The surface this binder covers combines a helix carrying acidic and aromatic side chains with neighbouring loops rich in tyrosine. It belongs to the gamma-glutamylcyclotransferase AIG2-like domain-containing protein of Mycoplasmopsis fermentans, and the sequence shown may be just one domain. Every structure and binding change here is a computed prediction, not an observation.

Target: MKKYYIAYGSNLNSGHMENLCPSAKFLGKVILNNFSLSFEGEKDRCYLNIRKVKDKNIEVGVFELNDKDIFKLDEYEDYPFLYKKEDIEIELNSKKIKAFYYYMDCGYSPCKPNKEYVEMCLKGYQDCSIKKEQLREILYK

Starting binder: MTEEERRRREELRLRYEIALGFYLQRAAELVRSDDPDDREVAREAVERAARVLREKVEEGGYDAEGKEEARALIQPDLRELRRLLGHPYA

Predicted complex (target, then binder):
Amino acid sequence: MKKYYIAYGSNLNSGHMENLCPSAKFLGKVILNNFSLSFEGEKDRCYLNIRKVKDKNIEVGVFELNDKDIFKLDEYEDYPFLYKKEDIEIELNSKKIKAFYYYMDCGYSPCKPNKEYVEMCLKGYQDCSIKKEQLREILYK
Amino acid sequence: MTEEERRRREELRLRYEIALGFYLQRAAELVRSDDPDDREVAREAVERAARVLREKVEEGGYDAEGKEEARALIQPDLRELRRLLGHPYA
């Protein structure tokens, strides 16, 4: 069974994603309306998160995954503990599809990510033709 | 399910449990080392433990509830080790 996955961080990195989800197919980027990105975490660990924020828009990547890919990805993202999942309807190539994204629930604070993680995400943005300013803008908040 | 099939599944589950314990212990021994080579070994051990857990769940003959229970027993250890080692979530 095939499902659609919305990526916004390091999983956009093509080398990383090919290793993690060997059957994944990148379908393109879309704009999510009323979403924003932030770096959030606790103590000395910091990760990307996505939140619903009125009048903010972001670019994200869309992948087609099979069940085996999703099983690996769920374990990799520590679902359902660190990251939760939510389905949304998006439009891709003039077709409405249901896609899911991972997000951290409440209880995490803004933080500064390590350089290696940011570089991995920026490479992913380049791989998927997502504007790097989207990530750079939140690094200096 | 035949008795032989049950016995083979139980033997497989035991092998996964032994391998999982080995990699988790290896990672735990090295995760706080000041030596970056030790921390890399720990990082590799964590990901091998995660792979073993996925294989145990997929190949161990569990039903849906058993798969969730098997993951729940190990997931907190993996989460803590990954935090200490800088796992690139999301």
């Amino acid at each position: 069974m095939k499902k659609y996955y919305i990526a916004y961080g390091s999983n956009l990195n093509s080398g990383h994603m090919e290793n993690l989800c060997p059957s994944a197919k990148f379908l393109g980027k879309v704009i999510l309306n009323n979403f924003s990105l932030s770096f959030e975490g606790e103590k000395d660990r910091c990760y990307l998160n996505i939140r619903k924020v009125k009048d903010k828009n972001i670019e994200v990547g869309v992948f087609e995954l099979n069940d085996k890919d999703i099983f690996k990805l769920d374990e990799y993202e520590d679902y359902p503990f660190l990251y939760k999942k939510e389905d949304i309807e998006i439009e891709l190539n003039s077709k409405k599809i249901k896609a899911f994204y991972y997000y951290m629930d409440c209880g995490y604070s803004p933080c500064k990510p390590n350089k290696e993680y940011v570089e991995m995400c920026l490479k992913g943005y380049q791989d998927c033709s997502i504007k790097k300013e989207q990530l750079r803008e939140i690094l200096y908040k | 399910m035949t008795e032989e099939e049950r016995r083979r599944r139980e033997e497989l589950r035991l092998r996964y449990e032994i391998a999982l314990g080995f990699y988790l212990q290896r990672a735990a021994e090295l995760v706080r080392s000041d030596d970056p080579d030790d921390r890399e070994v720990a990082r590799e051990a964590v990901e091998r433990a995660a792979r073993v857990l996925r294989e145990k769940v997929e190949e161990g003959g569990y039903d849906a509830e058993g798969k969730e229970e098997a993951r729940a027993l190990i997931q907190p250890d993996l989460r803590e080790l990954r935090r200490l080692l800088g796992h690139p979530y999301a």

The 90-residue minibinder meets the target through its second and third helices and its C-terminal tail. Each round edits the baseline, the best design so far. A variant replaces the baseline only if it is predicted to bind better; otherwise its edits are dropped.

## Round 1: R79→A

What is the expected binding outcome of R79→A?

Prediction: Probably diminished binding. In helix 3, binder R79 rests against target D78 and F81 and forms a salt bridge with D78. Alanine offers neither the reach nor the charge, a likely reason for the loss, though the variant cannot be placed reliably on the target.

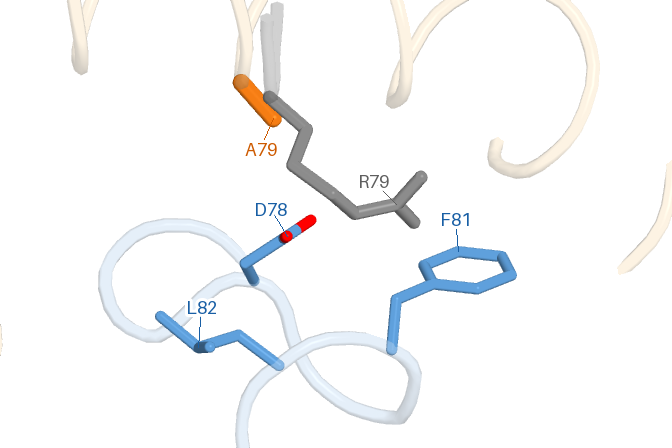
R79→A near target D78, F81 and L82, with the old side chain gray, the new one orange and target residues blue. Here and below, any dashes link polar atoms that lie close in one sampled model; only those that persist from model to model count as bonds in the text.

## Round 2: R82→N and L84→N

True or false: with R82→N and L84→N, the binder is no longer predicted to bind as well as the baseline.

Prediction: True, it binds less well. Binder R82 holds target E75 by a salt bridge and a hydrogen bond to its backbone, while L84, also in helix 3, has no lasting target contact. Short, neutral asparagine cannot replace that salt bridge, but the new pose is uncertain and either edit could be responsible.

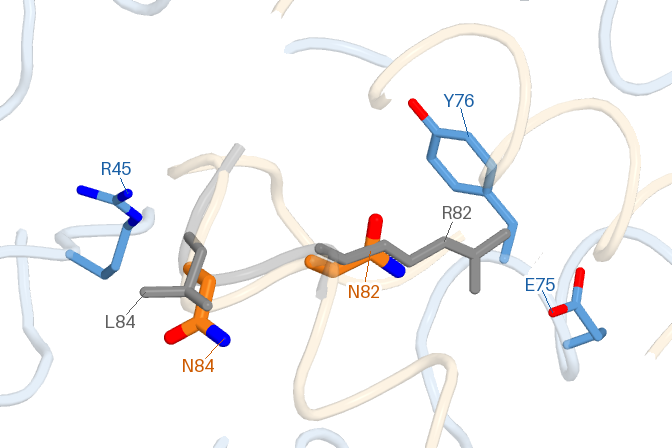
R82→N and L84→N laid onto the earlier pose, with target R45, E75 and Y76.

## Round 3: Y23→L and P76→A

Claim: the variant with Y23→L and P76→A is expected to bind about as well as the baseline. True or false?

Prediction: False; the variant binds better. Neither binder position, 23 in helix 1 or 76 in helix 3, steadily touches the target before or after, so contacts do not explain the gain. Replacing proline may regularize helix 3, though the edits are not tested apart. Both enter the baseline.

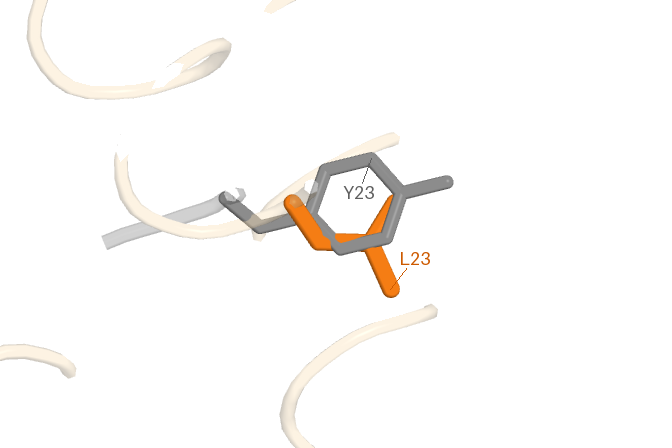
Y23→L, with no target residue close enough to draw.

## Round 4: R54→L

Does R54→L affect predicted binding?

Prediction: It seems to: binding weakens. From helix 2, binder R54 lies against target F71, K72 and E75, pairing its charge with E75. Leucine is hydrophobic but shorter and uncharged, so it plausibly suits only part of this patch. No dependable pose emerges.

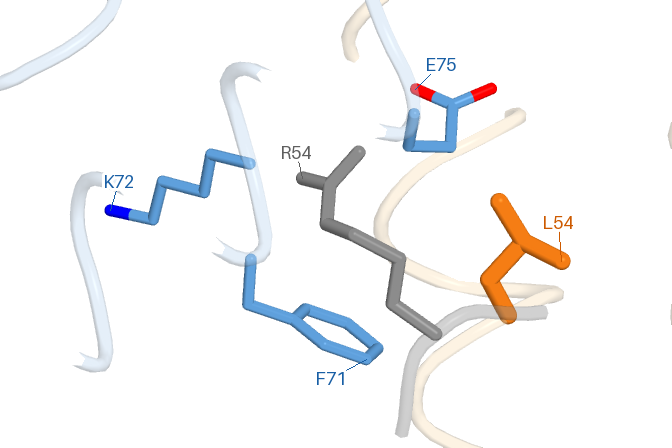
R54→L beside target F71, K72 and E75.

## Round 5: R79→K and Y89→H

With R79→K and Y89→H, is the variant expected to be a stronger binder than the baseline, or a weaker one?

Prediction: A much weaker one. Binder R79 pairs with target D78. In the tail, Y89 nestles among target Y47, E77, L82 and Y83, and its backbone hydrogen-bonds to Y117. Lysine shortens the charged side chain, and histidine gives a smaller, more polar ring for a largely hydrophobic site. Either might hurt, and the resulting pose is unresolved.

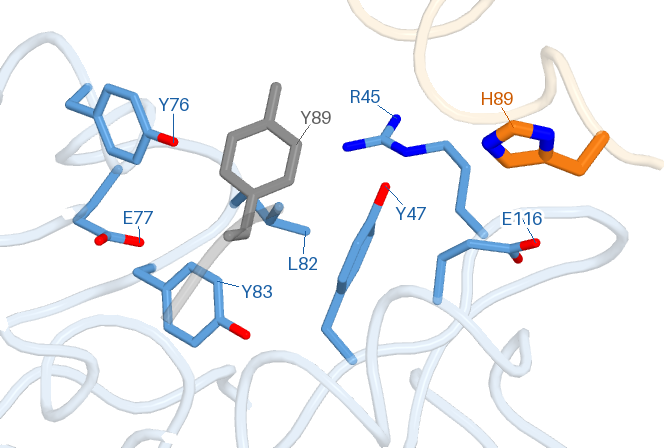
Y89→H laid onto the earlier pose, with target residues including Y47, E77, L82 and Y83.

## Round 6: R54→K

What should R54→K do to predicted binding?

Prediction: Probably diminish it. Lysine preserves the charge that binder R54 presents to target E75, yet the variant has no trustworthy pose. Since leucine also falls short, the F71, K72 and E75 patch seems to favor arginine's length and flat guanidinium group over charge or hydrophobicity alone.

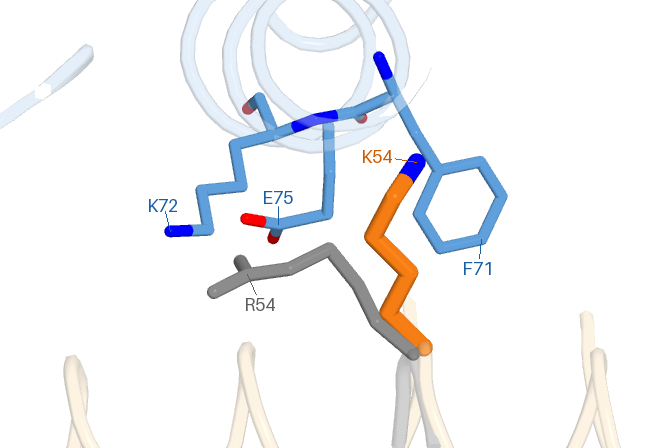
R54→K laid onto the earlier pose, with target F71, K72 and E75.

## Round 7: P88→D

True or false: with P88→D, predicted binding falls short of the baseline's.

Prediction: True, and by a wide margin. In the binder's tail, P88 sits against target Y117 and M120, and its backbone hydrogen-bonds to S10. Aspartate would loosen the tail and put a charge against hydrophobic side chains. That is an inference, since the variant's placement is unclear.

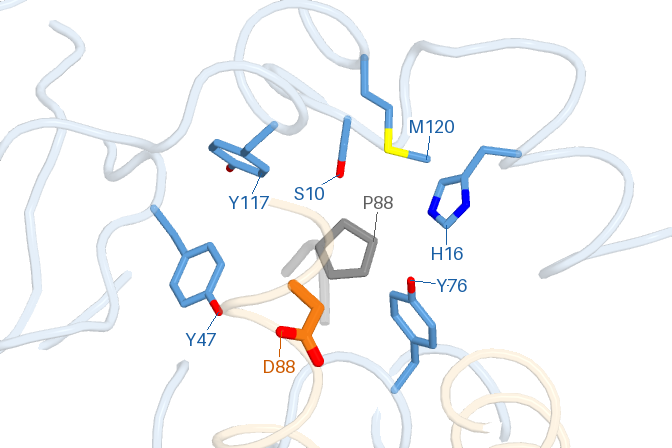
P88→D laid onto the earlier pose, with target residues including S10, Y117 and M120.

## Round 8: G60→A

Claim: the G60→A variant and the baseline are predicted to bind about equally. True or false?

Prediction: False; the variant binds far better. Binder position 60, in helix 2, makes no sustained target contact as either residue. The change appears in helix 3, where binder R71 now leans on target F71 and D74 and forms a salt bridge with D74. Alanine favors helices more than glycine does and may settle the bundle into a better fit. G60→A joins the baseline.

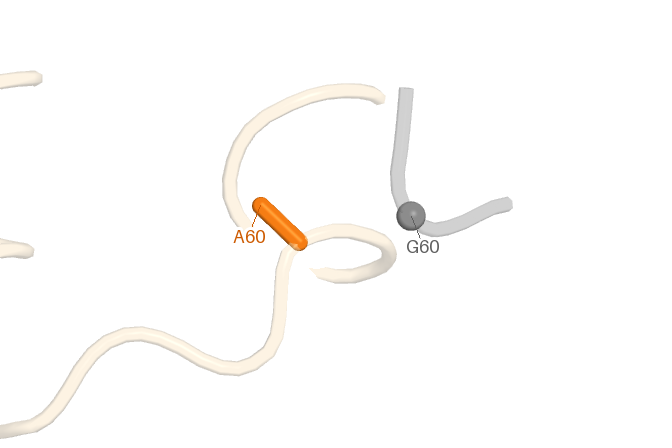
G60→A, with the old binder laid onto the new pose and no target residue close enough to draw.

## Round 9: A50→V and R71→K

Do A50→V and R71→K affect predicted binding?

Prediction: They seem to: binding weakens sharply. Binder A50, in helix 2, only grazes target E75. Binder R71 touches target F71, D74 and E75, salt-bridges D74 and hydrogen-bonds to the Y79 backbone. Neither replacement keeps a steady contact, and binder R54 and V57 lose E75 and F71 respectively. New contacts from binder R82 and Y89 apparently cannot compensate. This round cannot separate the two edits.

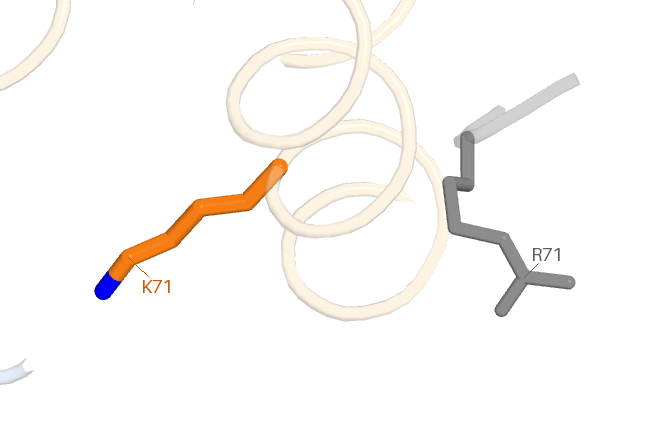
R71→K, with the old binder laid onto the new pose and no target residue close enough to draw.

## Round 10: D63→S and R71→K

Which better describes the variant with D63→S and R71→K: a stronger predicted binder than the baseline, or a weaker one?

Prediction: A far weaker one. Binder position 63, in a loop, holds no target contact either way. K71 again loses arginine's contacts, while binder A72, I74 and Q75 lose contacts with target F81, E75 and D74 respectively. Suspicion falls on the edit shared with the previous round.

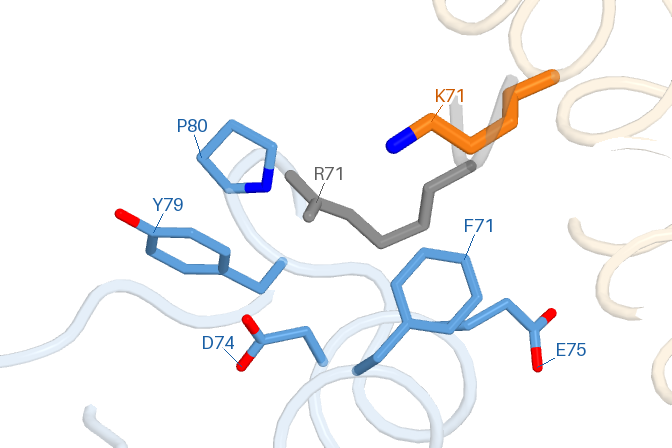
R71→K near target F71, D74, E75, Y79 and P80.

## Round 11: L12→A

What binding outcome is expected from L12→A?

Prediction: Probably greatly diminished binding. Binder position 12, in helix 1, has no stable target contact before or after. Yet binder V57 and R71 come away from target F71, and R71 from D74. The larger leucine may support the fold that positions the other helices.

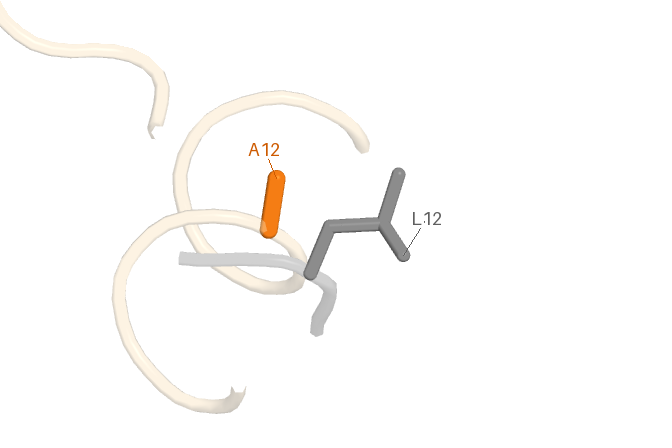
L12→A, with the old binder laid onto the new pose and no target residue close enough to draw.

## Round 12: Q75→F and R83→Q

True or false: with Q75→F and R83→Q, the binder is expected to bind less well than the baseline.

Prediction: True, much less well. In helix 3, binder Q75 hydrogen-bonds to the backbones of target D74 and Y79 and touches E75, D78 and F81. Phenylalanine cannot make those bonds and retains only E75. Binder Q83 stays against target R45 and adds a hydrogen bond to it, but forfeits arginine's salt bridge with D44. Binder R71 also loses its D74 salt bridge. Both edits may contribute.

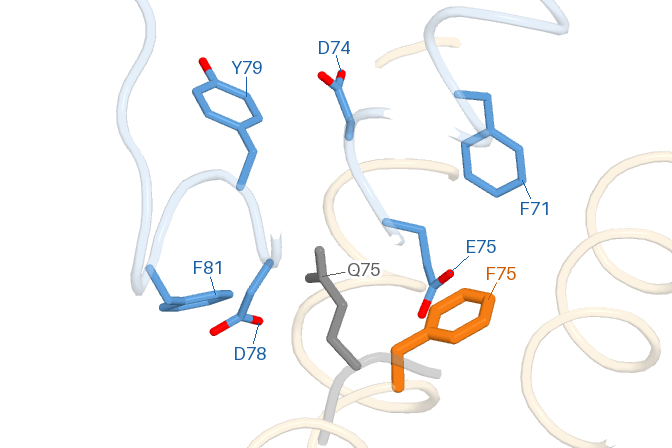
Q75→F among target F71, D74, E75, D78, Y79 and F81.

## Round 13: R71→K

Claim: R71→K alone leaves predicted binding about equal to the baseline's. True or false?

Prediction: False; the variant binds far worse. Binder K71 touches only target E75, giving up F71, the D74 salt bridge and the Y79 backbone bond. Binder A72 and Q75 also leave target F81. This edit alone could account for rounds 9 and 10, probably because lysine cannot span several partners as arginine does.

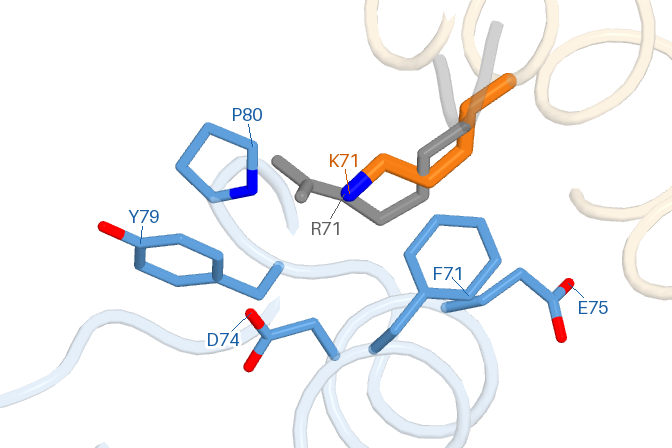
R71→K alone, near target F71, D74, E75, Y79 and P80.

## Round 14: Q75→H and A90→F

Do Q75→H and A90→F change how the binder is predicted to bind?

Prediction: They seem to: binding weakens greatly. The binder's last residue, A90, tucks against target Y8 and Y83, with backbone hydrogen bonds to G9, S10 and E77. Phenylalanine may crowd this site, and histidine may miss the backbone bonds of binder Q75. Neither explanation is established, as the paired edits yield no reliable pose.

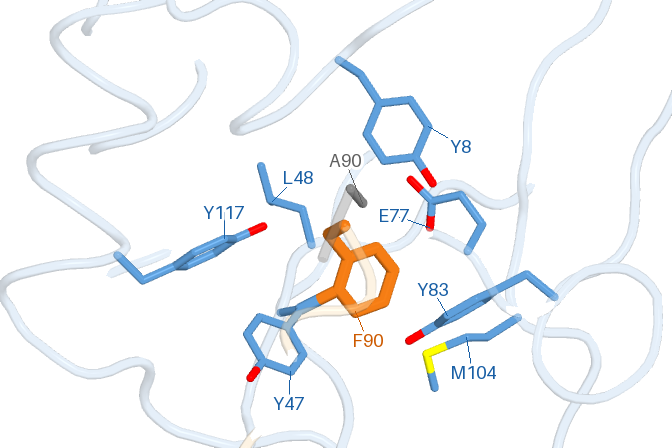
A90→F among target residues including Y8, E77 and Y83.

## Round 15: R54→M and Q75→K

Do R54→M and Q75→K make a stronger or a weaker predicted binder than the baseline?

Prediction: A much weaker one. Binder M54 keeps none of arginine's contacts with target F71, K72 and E75. Binder K75 merely brushes target E75 and D78, despite its complementary charge, and lacks glutamine's backbone bonds. A new salt bridge from binder R43 to target E116 seems insufficient, and the edits' shares of the loss are unknown.

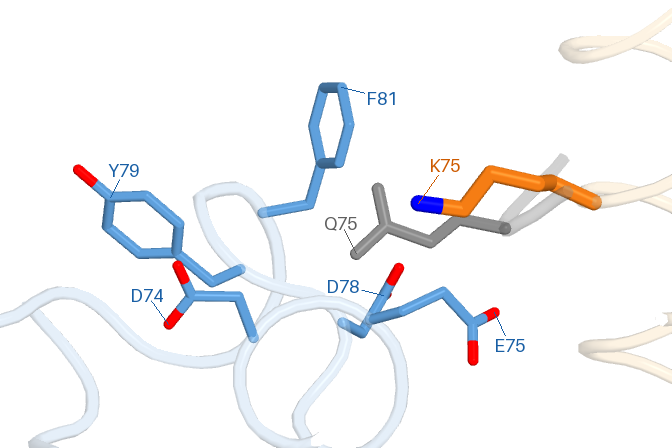
Q75→K near target D74, E75, D78, Y79 and F81.

## Round 16: R79→V and R83→H

What is the expected binding outcome of R79→V with R83→H?

Prediction: Probably severely diminished binding. Binder V79 still touches target D78, and H83 touches R45 and hydrogen-bonds to Y47, but the arginines' salt bridges to D78 and D44 are gone. Binder V57 and R71 also slip off target F71. These losses appear to outweigh a new salt bridge between binder E80 and target R45.

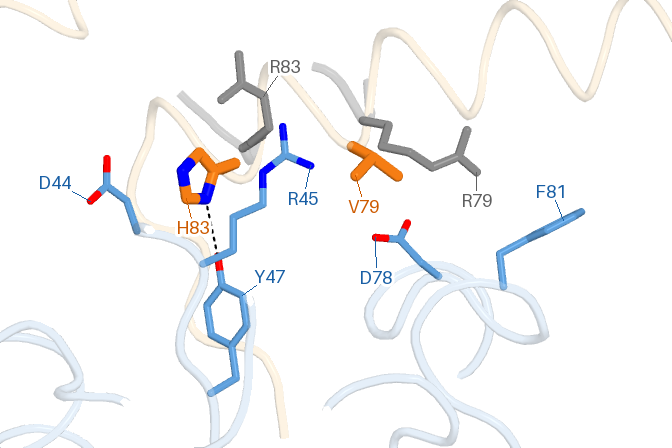
R79→V and R83→H, with target D44, R45, Y47, D78 and F81.

## Round 17: I74→V

True or false: with I74→V, the binder no longer matches the baseline's predicted binding.

Prediction: True, it binds far less well. In helix 3, binder I74 reaches target E75; valine, one carbon smaller, does not. Binder R71 also loses target D74 and E75, salt bridge included. Isoleucine may therefore help seat this stretch of helix.

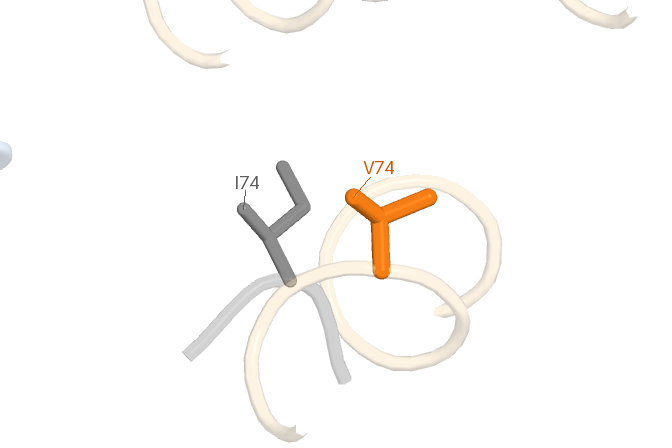
I74→V, with the old binder laid onto the new pose and no target residue close enough to draw.

## Round 18: R71→S and R83→K

Claim: with R71→S and R83→K, predicted binding about equals the baseline's. True or false?

Prediction: False; the variant binds far worse. Binder S71 has no lasting target contact, consistent with a need for arginine's reach. Binder K83 stays against target R45, with a backbone hydrogen bond to it, but lacks the D44 salt bridge. Neither edit's effect is isolated.

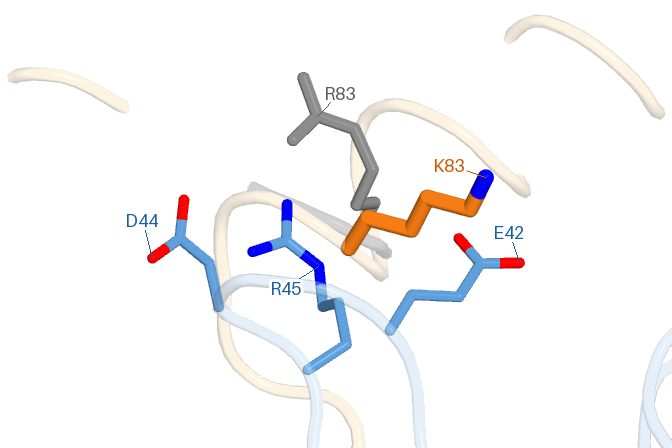
R83→K near target E42, D44 and R45.

## What this target wants

The best design comes from round 8 and carries Y23→L, G60→A and P76→A. It has a confidently modelled interface and is predicted to bind far better than the start.

Final binder: MTEEERRRREELRLRYEIALGFLLQRAAELVRSDDPDDREVAREAVERAARVLREKVEEAGYDAEGKEEARALIQADLRELRRLLGHPYA

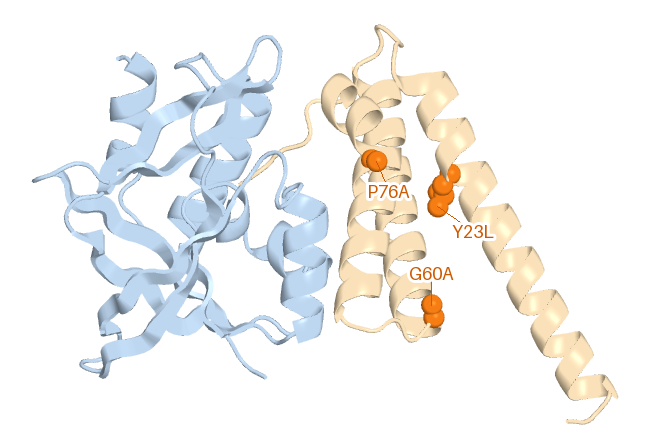
The final complex, with the target pale blue, the binder pale orange and side chains that differ from the start as orange spheres.

The predictions favor arginines facing the target's acidic residues: binder R54 and R82 to E75, R71 to D74, R79 to D78, and R83 to D44. Single edits support positions 54, 71 and 79, and lysine is no substitute at 54 or 71. Between these arginines, they favor binder I74 against target E75 and Q75 bonding to the target's backbone. The evidence for binder Q75, R82 and R83 comes only from paired edits.

In the binder's tail, the predictions favor proline at 88 against target Y117 and M120, and disfavor aspartate there. Less directly, they support tyrosine at 89 and a small residue at 90, whose backbones hydrogen-bond to the target.

Away from the interface, they favor keeping binder L12, alanine over glycine at 60, and L23 with A76, probably to hold the contacting helices in place. The edits they warn against include seemingly mild ones that shorten a well-placed side chain, even when its charge or hydrophobic character is preserved.